The target is the HicA toxin of a toxin-antitoxin system from Paenibacillus, and the binder is an antibody Fv.

Target sequence: MSKQMSEHEAFELEKLDIERLVEQGYRICSVREHLEGAHVTWAHPDFPGENVEQHVGTASGRKWFSHILIRQLQEQRSA

Starting antibody: VH: QVQLKQSGPGLVQPSQSLSITCTVSGFSLRNFISHWVRQSPGKGLEWLGVIWIARGTKYNTPFTSRLSINKDNSKSQVFFKMNSLQSNDTAIYYCARETFLPSEGDIYWGQGTLVTVSA VL: DILLTQSPVILSVSPGERVSFSCRASQSIEYLLHWYQQRTNGSPRLLIKYAFLPASGIPSRFSGSGSGTDFTLSINSVESEDIADYYCQQDYSSKYTFGAGTKLELK

The predicted pose of the binder on its target:
């Protein structure tokens, strides 16, 4: 019988996914909201056509990628 | 079913190069990170390097001058090349494939390639 | 480099016993610690990821715990097929490191 993940554990995995994407140079290029969460599309500027799709289902996970998106836009202004 | 098959020579002369190809079947390479790890009685499991889905590479410090990892997504192949082998490079060499996103994470290992470098 | 120290070097147990493997990190790695099984002449097999999460298809007798620097892998009732070497590995840094392993044998 498999264990059910807690919401905190699910958020921690979503956070790990987001941090790996950011570390590897991916940037958020679209977000699609729906009832069960958000569908986030990540693109790498050096590798067009090799997008990564991520489902973010926790409220904390959605807050986390929103923070990343804001930082991403701020960095674009500074560059 | 994910299967990783490794090719490459078993016996290598000192100062020669080692080339191993890791071929994957059952899925696309695009969403996977590929690692190379070797195992020897003297040093145990030793991480050698990685190639990410965006084709960036990182090599363990002792190997940066002689190690090259590349891939061809269309052929589902990852290539490992290490130059200037010496007898202390005798080991079993593994390719390992990790899902890019930690939340989806499994890791699959090849069968290993025994590489013996003559003294 | 993050050093992982596994103890003991060898565990000898009877079938059906509970056994625990220890892995200690030289600095906090949060919960980014993974456990592998390697049978004789086999490749490593992922057992537990992120200290506590069983990998796909792993029997329920395997469990993991810990965070920070001290981690434990447990088998609650050892079976003969569990005879293997067991390794911990961290990916907290971008440079993966492995412990030296613990050998499990039946006696």
């Amino acid at each position: 019988m498999s264990k059910q993940m807690s919401e905190h554990e699910a958020f921690e995995l979503e956070k790990l996914d987001i941090e790996r994407l950011v570390e590897q140079g991916y940037r958020i290029c679209s977000v699609r909201e729906h009832l069960e969460g958000a569908h986030v599309t990540w693109a790498h500027p050096d590798f067009p056509g090799e997008n990564v799709e991520q489902h973010v289902g926790t409220a904390s996970g959605r807050k986390w990628f929103s923070h990343i998106l804001i930082r991403q836009l701020q960095e674009q202004r500074s560059a | 079913q994910v299967q990783l098959k490794q090719s490459g020579p078993g016996l290598v002369q000192p100062s020669q190069s080692l080339s191993i190809t890791c071929t994957v079947s059952g899925f696309s390479l695009r969403n996977f990170i590929s690692h190379w790890v070797r195992q020897s009685p003297g040093k145990g499991l030793e991480w050698l390097g990685v190639i990410w889905i965006a084709r960036g590479t990182k090599y363990n410090t002792p190997f940066t001058s002689r190690l090259s990892i590349n891939k061809d997504n269309s052929k589902s192949q990852v290539f490992f090349k290490m130059n200037s082998l010496q007898s202390n490079d005798t080991a079993i060499y593994y390719c390992a494939r990790e899902t890019f996103l930690p939340s989806e994470g499994d890791i699959y290992w090849g069968q290993g390639t025994l590489v013996t470098v003559s003294a | 480099d993050i050093l992982l120290t596994q103890s003991p070097v060898i565990l000898s147990v009877s079938p059906g016993e509970r056994v625990s493997f220890s892995c200690r990190a030289s600095q906090s790695i949060e919960y980014l610690l993974h456990w592998y099984q390697q049978r004789t002449n086999g490749s490593p097999r992922l057992l537990i990821k992120y200290a506590f999460l069983p990998a796909s298809g792993i029997p329920s007798r395997f469990s993991g715990s810990g965070s920070g620097t001290d981690f434990t892998l447990s088998i609650n009732s050892v079976e003969s097929e569990d005879i293997a070497d067991y390794y911990c590995q961290q990916d907290y840094s971008s440079k993966y490191t492995f412990g030296a392993g613990t050998k499990l044998e039946l006696k």

Every structure and every outcome described here is a computational prediction, not a laboratory measurement. Residues are numbered sequentially along each chain; the prefixes H: and L: mark the antibody's heavy and light chains, and residues without a prefix belong to the target.

The first variant carries H:R30S + H:W52Y + H:P102R, one mutation in each heavy-chain CDR. In the starting design, H:Arg30 forms a salt bridge with Glu50, H:Trp52 packs on Gln24, and H:Pro102 rests against Leu16, Asp17 and Arg20. Predicted affinity increases, and all three mutations enter the baseline. H:Ser30 still touches Glu50, which also gains a hydrogen bond from H:Asn73, and H:Tyr52 keeps Gln24. H:Arg102 packs on Leu16 and makes a backbone hydrogen bond to Asp17. Its positive charge probably suits the acidic residues nearby, although Arg20 is close and like-charged.

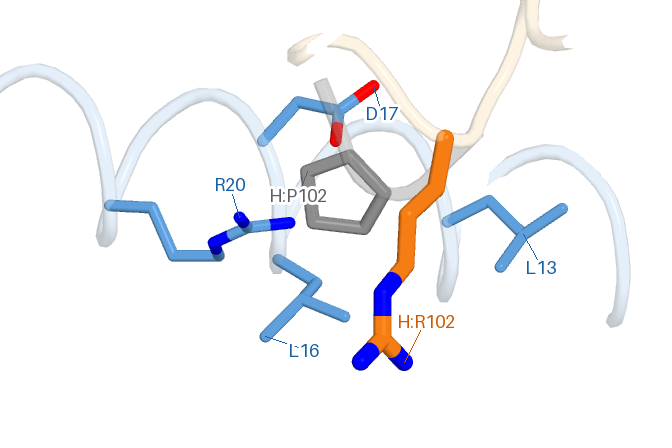
Close-up of H:P102R, with the old side chain in gray, the new one in orange and the target's Leu13, Leu16, Asp17 and Arg20 in blue. Here and below, any dashes link polar atoms that lie close in one sampled model; only those that persist from model to model count as bonds in the text.

H:R55I + L:L53K alters CDR-H2 and CDR-L2. In the baseline, H:Arg55 packs on Phe47 and forms a salt bridge with Glu50, while L:Leu53 packs on Met5. Predicted affinity falls sharply, and the baseline stands. H:Ile55 turns to Gln24, and L:Lys53 finds no steady partner. A likely reason is that isoleucine cannot replace the charge pairing with Glu50, though the lysine may contribute.

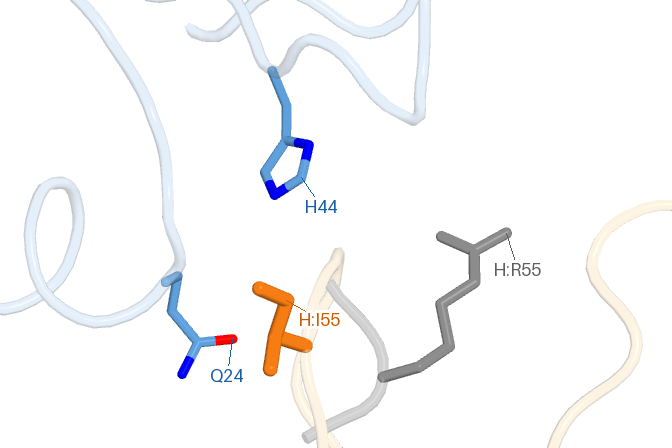
Close-up of H:R55I, with the old binder laid onto the new pose and the target's Gln24 and His44 drawn.

H:F100H + H:L101V + L:Y50W changes two neighbors in CDR-H3 and one residue in CDR-L2. H:Phe100 packs on Arg20, Leu21 and Gln24 and makes a backbone hydrogen bond to Arg20; H:Leu101 packs on Asp17, Val52 and Gln54; L:Tyr50 packs on Met5 and Leu13. The combination is computed to be strongly unfavorable, so the baseline is unchanged. H:His100 retains only Leu21, H:Val101 only Gln54, and L:Trp50 only Leu13. Smaller, less greasy side chains in CDR-H3 plausibly cover the target less well, but the three effects cannot be separated.

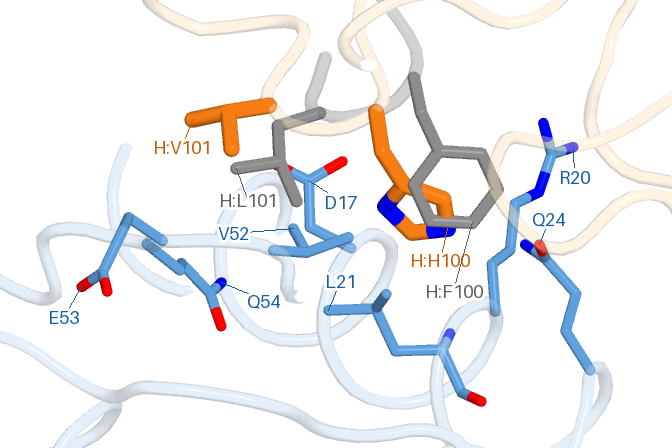
Close-up of H:F100H and H:L101V, with the target's Asp17, Arg20, Leu21, Gln24, Val52, Glu53 and Gln54 drawn.

H:N31A + H:F100H pairs the same histidine with a mutation in CDR-H1, where H:Asn31 only grazes Asn51 and Val52. H:Phe100 has the contacts just described. Predicted affinity is much lower than the baseline's, which is kept. H:Ala31 touches nothing steadily, and H:His100 now packs on Val52 alone, losing Arg20, Leu21 and Gln24. The more polar histidine seems a poor substitute for phenylalanine, an inference that fits both variants containing it.

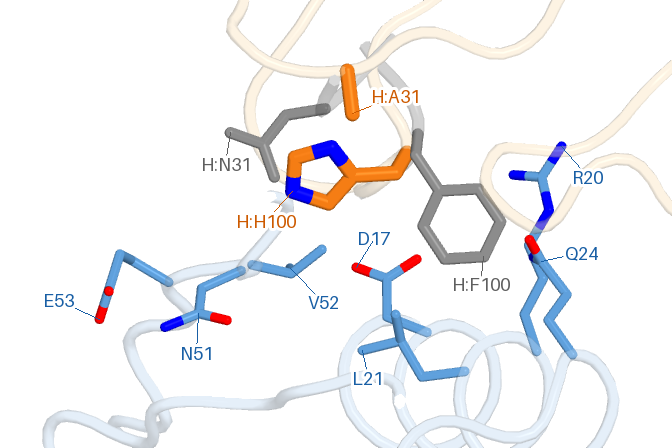
Close-up of H:N31A and H:F100H, with the target's Asp17, Arg20, Leu21, Gln24, Asn51, Val52 and Glu53 drawn.

H:S30G + H:I53S trims CDR-H1 and CDR-H2. H:Ser30 packs on Glu50, and H:Ile53 on Tyr26. Predicted affinity decreases, and neither mutation is retained. H:Gly30 makes only slight contact with Tyr26 and Glu50, whereas H:Ser53 exchanges its packing for a hydrogen bond to Tyr26. H:Glu98 also regains a salt bridge with Arg20. These mixed contacts do not settle which mutation is responsible.

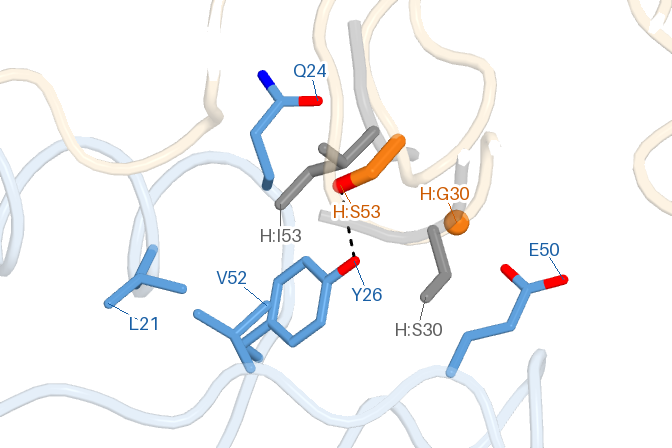
Close-up of H:S30G and H:I53S, with the target's Leu21, Gln24, Tyr26, Glu50 and Val52 drawn.

H:G56K + L:L53T places a long, charged side chain in CDR-H2, where H:Gly56 has no steady contact, and a smaller, more polar one at L:Leu53, which packs on Met5. Predicted affinity is essentially unchanged, and the baseline remains. H:Lys56 forms a salt bridge with Glu23, hydrogen-bonds to its backbone and packs on Gln24; L:Thr53 merely grazes Met5. The new salt bridge may be offset by the cost of stripping water from both charges, or by the weaker contact at Met5.

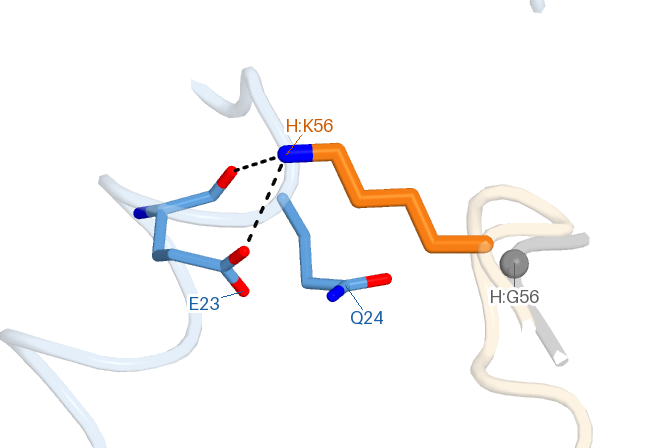
Close-up of H:G56K, with the target's Glu23 and Gln24 drawn.

H:N31L + H:R55E puts a greasy side chain in CDR-H1 and reverses a charge in CDR-H2. H:Asn31 skims Asn51 and Val52, while H:Arg55 packs on Phe47 and pairs with Glu50. Predicted affinity drops by a large margin, leaving the baseline as it was. H:Leu31 has no steady contact and H:Glu55 only brushes Phe47. Salt bridges appear from H:Lys58 to Glu23 and from H:Glu98 to Arg20, but do not rescue the prediction. Replacing attraction to Glu50 with a like charge is the likeliest problem.

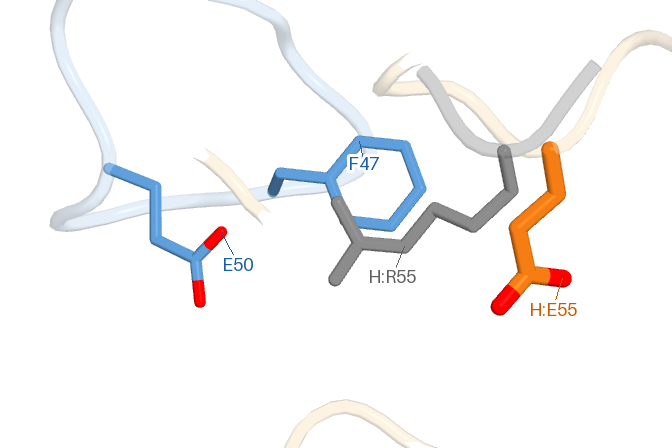
Close-up of H:R55E, with the target's Phe47 and Glu50 drawn.

H:S30H + L:L53V tests a larger side chain in CDR-H1 and a slightly smaller one in CDR-L2. The residues replaced pack on Glu50 and Met5 respectively. Predicted affinity holds level, and the mutations are not adopted. H:His30 keeps Glu50 and adds a hydrogen bond to the backbone of Asn51; L:Val53 still packs on Met5. Both sites appear tolerant of these substitutions, and the extra hydrogen bond brings no evident benefit.

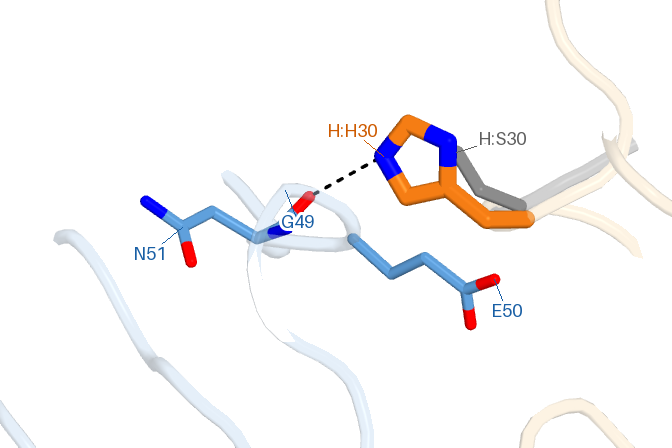
Close-up of H:S30H, with the target's Gly49, Glu50 and Asn51 drawn.

H:F100S + H:R102G + L:Y31H strips two side chains from CDR-H3 and changes an aromatic residue in CDR-L1. H:Phe100 packs on Arg20, Leu21 and Gln24; H:Arg102 packs on Leu16 and hydrogen-bonds through its backbone to Asp17; L:Tyr31 packs on Met5 and Glu9 and hydrogen-bonds to the backbone of Glu9. The variant is computed to be highly unfavorable, and the baseline persists. Its predicted placement is too uncertain for new contacts to be read. Loss of the large aromatic at H:100 is a plausible contributor, but not an isolated one.

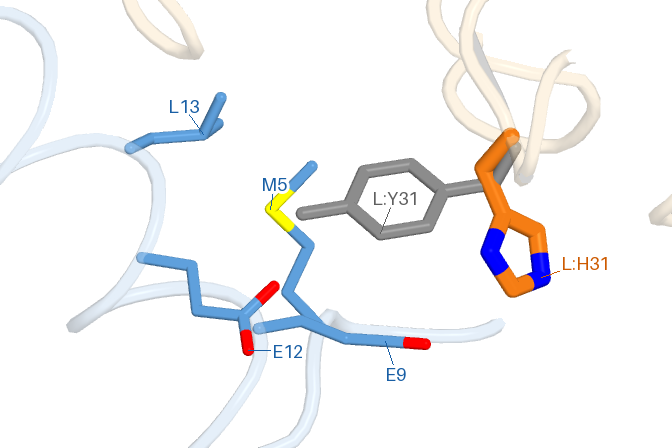
Close-up of L:Y31H, with the variant laid onto the earlier design's pose and the target's Met5, Glu9, Glu12 and Leu13 drawn.

H:Y52F + H:L101K removes a hydroxyl in CDR-H2 and introduces a charge in CDR-H3. H:Tyr52 packs on Gln24; H:Leu101 packs on Asp17, Val52 and Gln54. Predicted affinity is far lower, so neither mutation is kept. Again the modelled binding position is unreliable, and the new contacts cannot be described. A charged lysine is probably ill suited to a place where leucine packs against Val52, but the part played by H:Phe52 remains unknown.

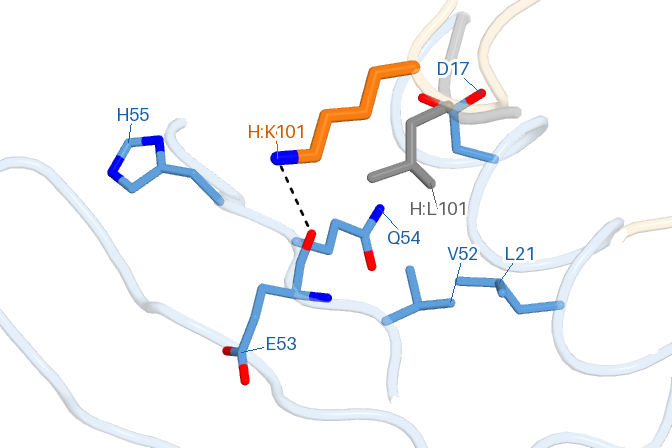
Close-up of H:L101K, with the target's Asp17, Leu21, Val52, Glu53, Gln54 and His55 drawn.

L:F52Y + L:L53Y sets two tyrosines side by side in CDR-L2. L:Phe52 packs on Lys3, Gln4 and Met5, and L:Leu53 on Met5. Predicted affinity falls, and the baseline is retained. L:Tyr52 keeps only Lys3, while L:Tyr53 packs on Lys3, Gln4 and Met5 and hydrogen-bonds to Glu9. One tyrosine largely takes over the contacts the other gives up, so the contacts do not clearly explain the decline.

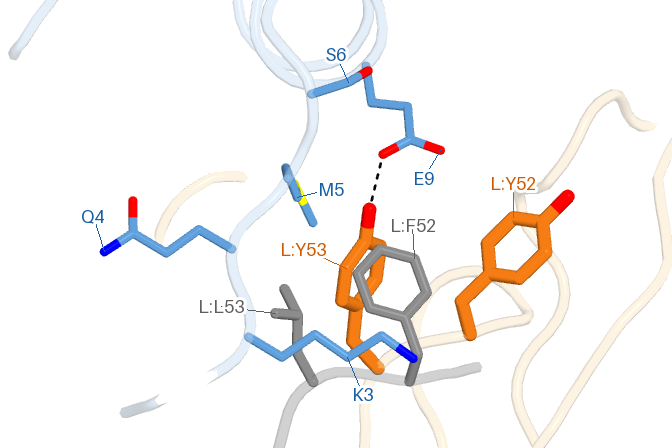
Close-up of L:F52Y and L:L53Y, with the target's Lys3, Gln4, Met5, Ser6 and Glu9 drawn.

H:N31D + H:L101I adds a negative charge in CDR-H1 and reshapes a greasy side chain in CDR-H3. H:Asn31 lies lightly against Asn51 and Val52; H:Leu101 packs on Asp17, Val52 and Gln54. Predicted affinity declines steeply, and the baseline does not move. Yet H:Ile101 keeps all three of leucine's partners, and H:Asp31 still skims Asn51. Some light-chain contacts with Met5 and Gln4 disappear, but the contacts do not account convincingly for so large a loss.

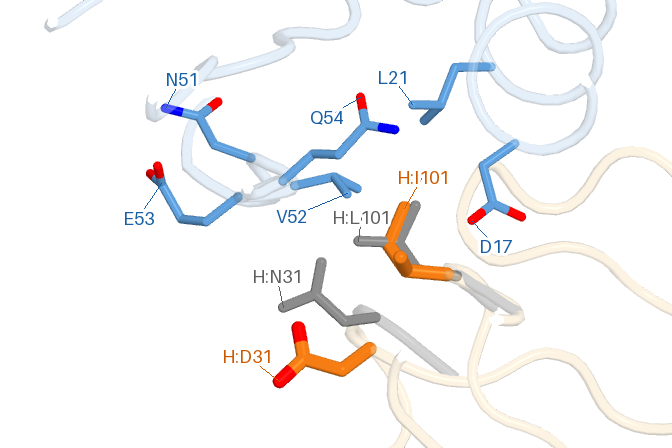
Close-up of H:N31D and H:L101I, with the target's Asp17, Leu21, Asn51, Val52, Glu53 and Gln54 drawn.

H:R55S + H:F100Y shortens the CDR-H2 arginine that packs on Phe47 and pairs with Glu50, and adds a hydroxyl to the CDR-H3 phenylalanine that packs on Arg20, Leu21 and Gln24. Predicted affinity is again much lower, and both mutations are dropped. H:Ser55 barely reaches Phe47. H:Tyr100 still packs on Arg20 and Leu21, and its side chain hydrogen-bonds to the backbone of Arg20, but Gln24 is lost. The missing charge at H:55 is a reasonable explanation, with any effect of tyrosine left unresolved.

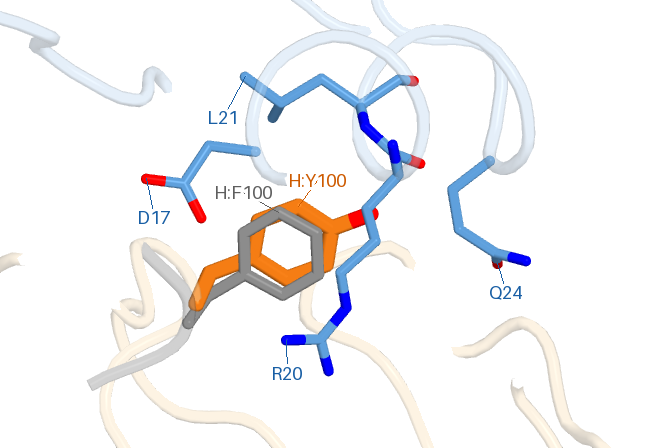
Close-up of H:F100Y, with the target's Asp17, Arg20, Leu21 and Gln24 drawn.

H:I53P + H:R55G + H:E104N modifies CDR-H2 twice and CDR-H3 once. H:Ile53 packs on Tyr26, H:Arg55 on Phe47 with a salt bridge to Glu50, and H:Glu104 just grazes Glu53. The set is computed to be very unfavorable, and the baseline is preserved. H:Pro53 scarcely meets Tyr26, while H:Gly55 and H:Asn104 have no steady contacts. Glycine cannot supply arginine's charge or reach, a probable cause that the other two mutations prevent from being isolated.

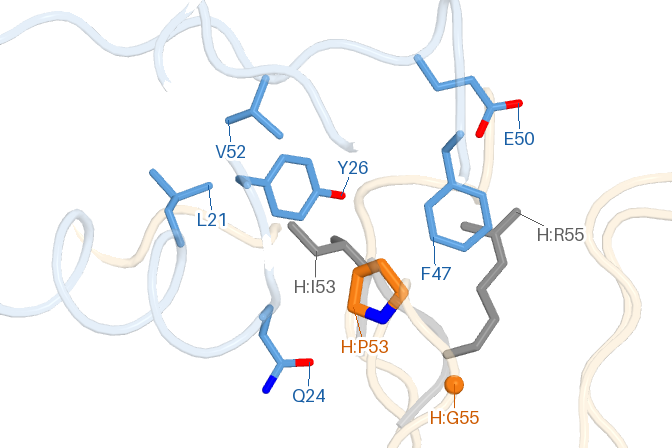
Close-up of H:I53P and H:R55G, with the target's Leu21, Gln24, Tyr26, Phe47, Glu50 and Val52 drawn.

H:S103Q + L:Y31F lengthens a CDR-H3 side chain and removes a hydroxyl from CDR-L1. H:Ser103 hydrogen-bonds to Asp17 through both backbone and side chain; L:Tyr31 packs on Met5 and Glu9 and hydrogen-bonds to the backbone of Glu9. Predicted affinity rises, and both mutations join the baseline. H:Gln103 keeps the backbone bond to Asp17, packs on Leu13 and Glu14, and hydrogen-bonds to Gln54 and the backbone of His55. L:Phe31 packs on Glu9, Glu12 and Leu13. The longer glutamine's additional polar contacts probably help, though the phenylalanine may share the credit.

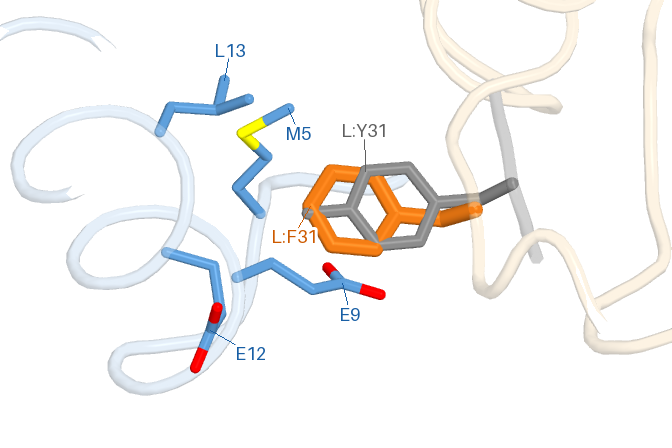
Close-up of L:Y31F, with the target's Met5, Glu9, Glu12 and Leu13 drawn.

H:I53P + H:G105L returns proline to CDR-H2, without a change at H:Arg55, and adds a greasy side chain in CDR-H3. H:Ile53 packs on Tyr26; H:Gly105 has no steady contact. Predicted affinity is higher, and the baseline now includes both mutations. H:Pro53 only skims Tyr26 and Glu50, and H:Leu105 touches nothing steadily. Elsewhere, H:Asn31 gains a hydrogen bond to the backbone of Asn51, and H:Phe100 adds packing on Tyr26 and Val52. The benefit may therefore be indirect, but its source is not isolated.

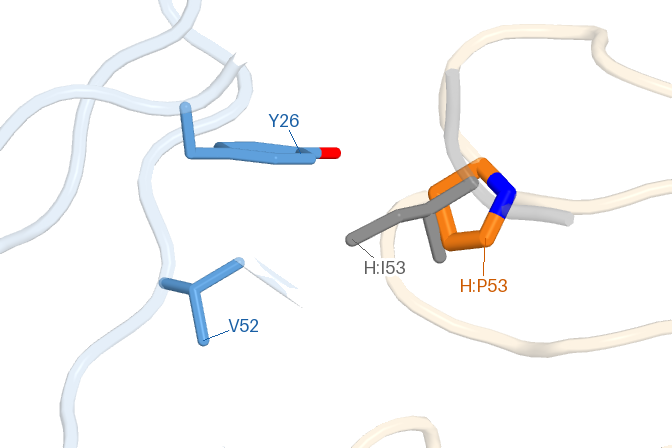
Close-up of H:I53P, with the target's Tyr26 and Val52 drawn.

H:P53I + L:F52H restores isoleucine in CDR-H2 and places a more polar ring in CDR-L2. H:Pro53 is in slight contact with Tyr26 and Glu50; L:Phe52 packs on Lys3, Gln4, Met5 and Glu9. Predicted affinity is practically the same, and the baseline keeps proline and phenylalanine. H:Ile53 packs on Tyr26 again, but the additional contacts of H:Asn31 and H:Phe100 vanish. L:His52 exchanges its broad packing for a hydrogen bond to Glu9. These gains and losses may roughly cancel.

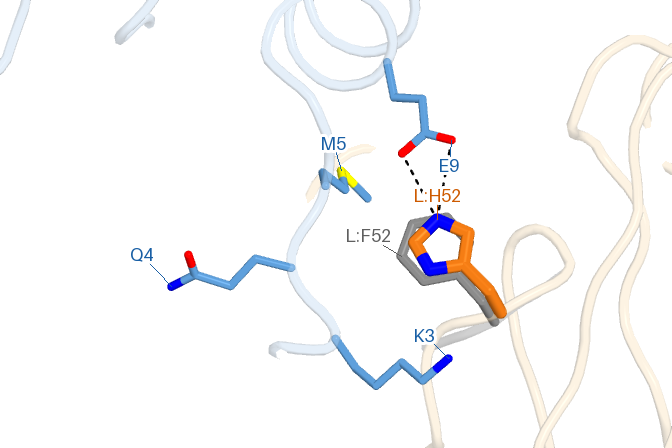
Close-up of L:F52H, with the target's Lys3, Gln4, Met5 and Glu9 drawn.

The best design overall is thus the baseline carrying H:R30S + H:W52Y + H:I53P + H:P102R + H:S103Q + H:G105L + L:Y31F, with a predicted affinity far higher than that of the starting antibody.

Best design: VH: QVQLKQSGPGLVQPSQSLSITCTVSGFSLSNFISHWVRQSPGKGLEWLGVIYPARGTKYNTPFTSRLSINKDNSKSQVFFKMNSLQSNDTAIYYCARETFLRQELDIYWGQGTLVTVSA VL: DILLTQSPVILSVSPGERVSFSCRASQSIEFLLHWYQQRTNGSPRLLIKYAFLPASGIPSRFSGSGSGTDFTLSINSVESEDIADYYCQQDYSSKYTFGAGTKLELK

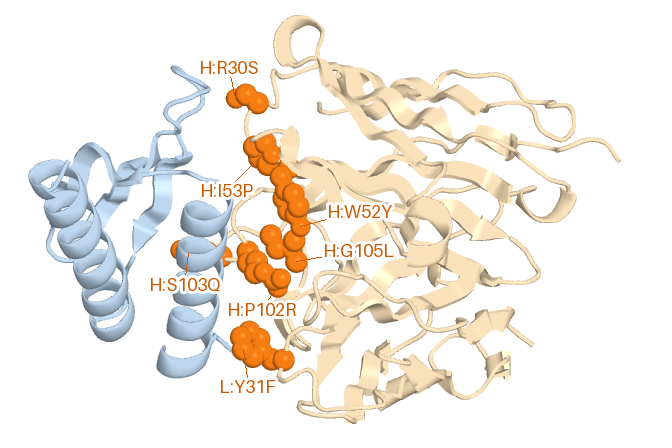
The whole complex of the best design, with the target in pale blue, the binder in pale orange and the side chains that differ from the start as orange spheres.

What the predictions favor is a binder that matches a mixed surface, partly greasy and partly charged. At H:100 they favor phenylalanine, against Arg20, Leu21, Tyr26 and Val52; every variant with histidine, serine or tyrosine there fares much worse, though always alongside other mutations. Leucine at H:101 is likewise preferred in company with other changes: valine, isoleucine and lysine all accompany large losses, and isoleucine's cannot be read from its contacts. H:55 calls for a long, positive side chain to meet Glu50 and Phe47, since isoleucine, glutamate, serine and glycine all appear in strongly weakened variants. Asparagine is the safest choice at H:31, with the same caveat about combined mutations.

Arginine at H:102 and glutamine at H:103 suit the stretch from Leu13 to Asp17, and glutamine also reaches Gln54 and His55, but both arrive with other mutations. On the light chain, an aromatic residue at L:31 and phenylalanine at L:52 cover the target's Met5 and Glu9 region, although histidine at L:52 is tolerated in one pairing. L:53 accepts leucine, valine or threonine, while lysine and tyrosine occur only in weakened variants. H:30 tolerates serine or histidine, and H:53 either proline or isoleucine. The main things to avoid are losing the positive charge facing Glu50, disturbing the greasy pair at H:100 and H:101, and assuming that an added salt bridge or hydrogen bond must improve predicted affinity.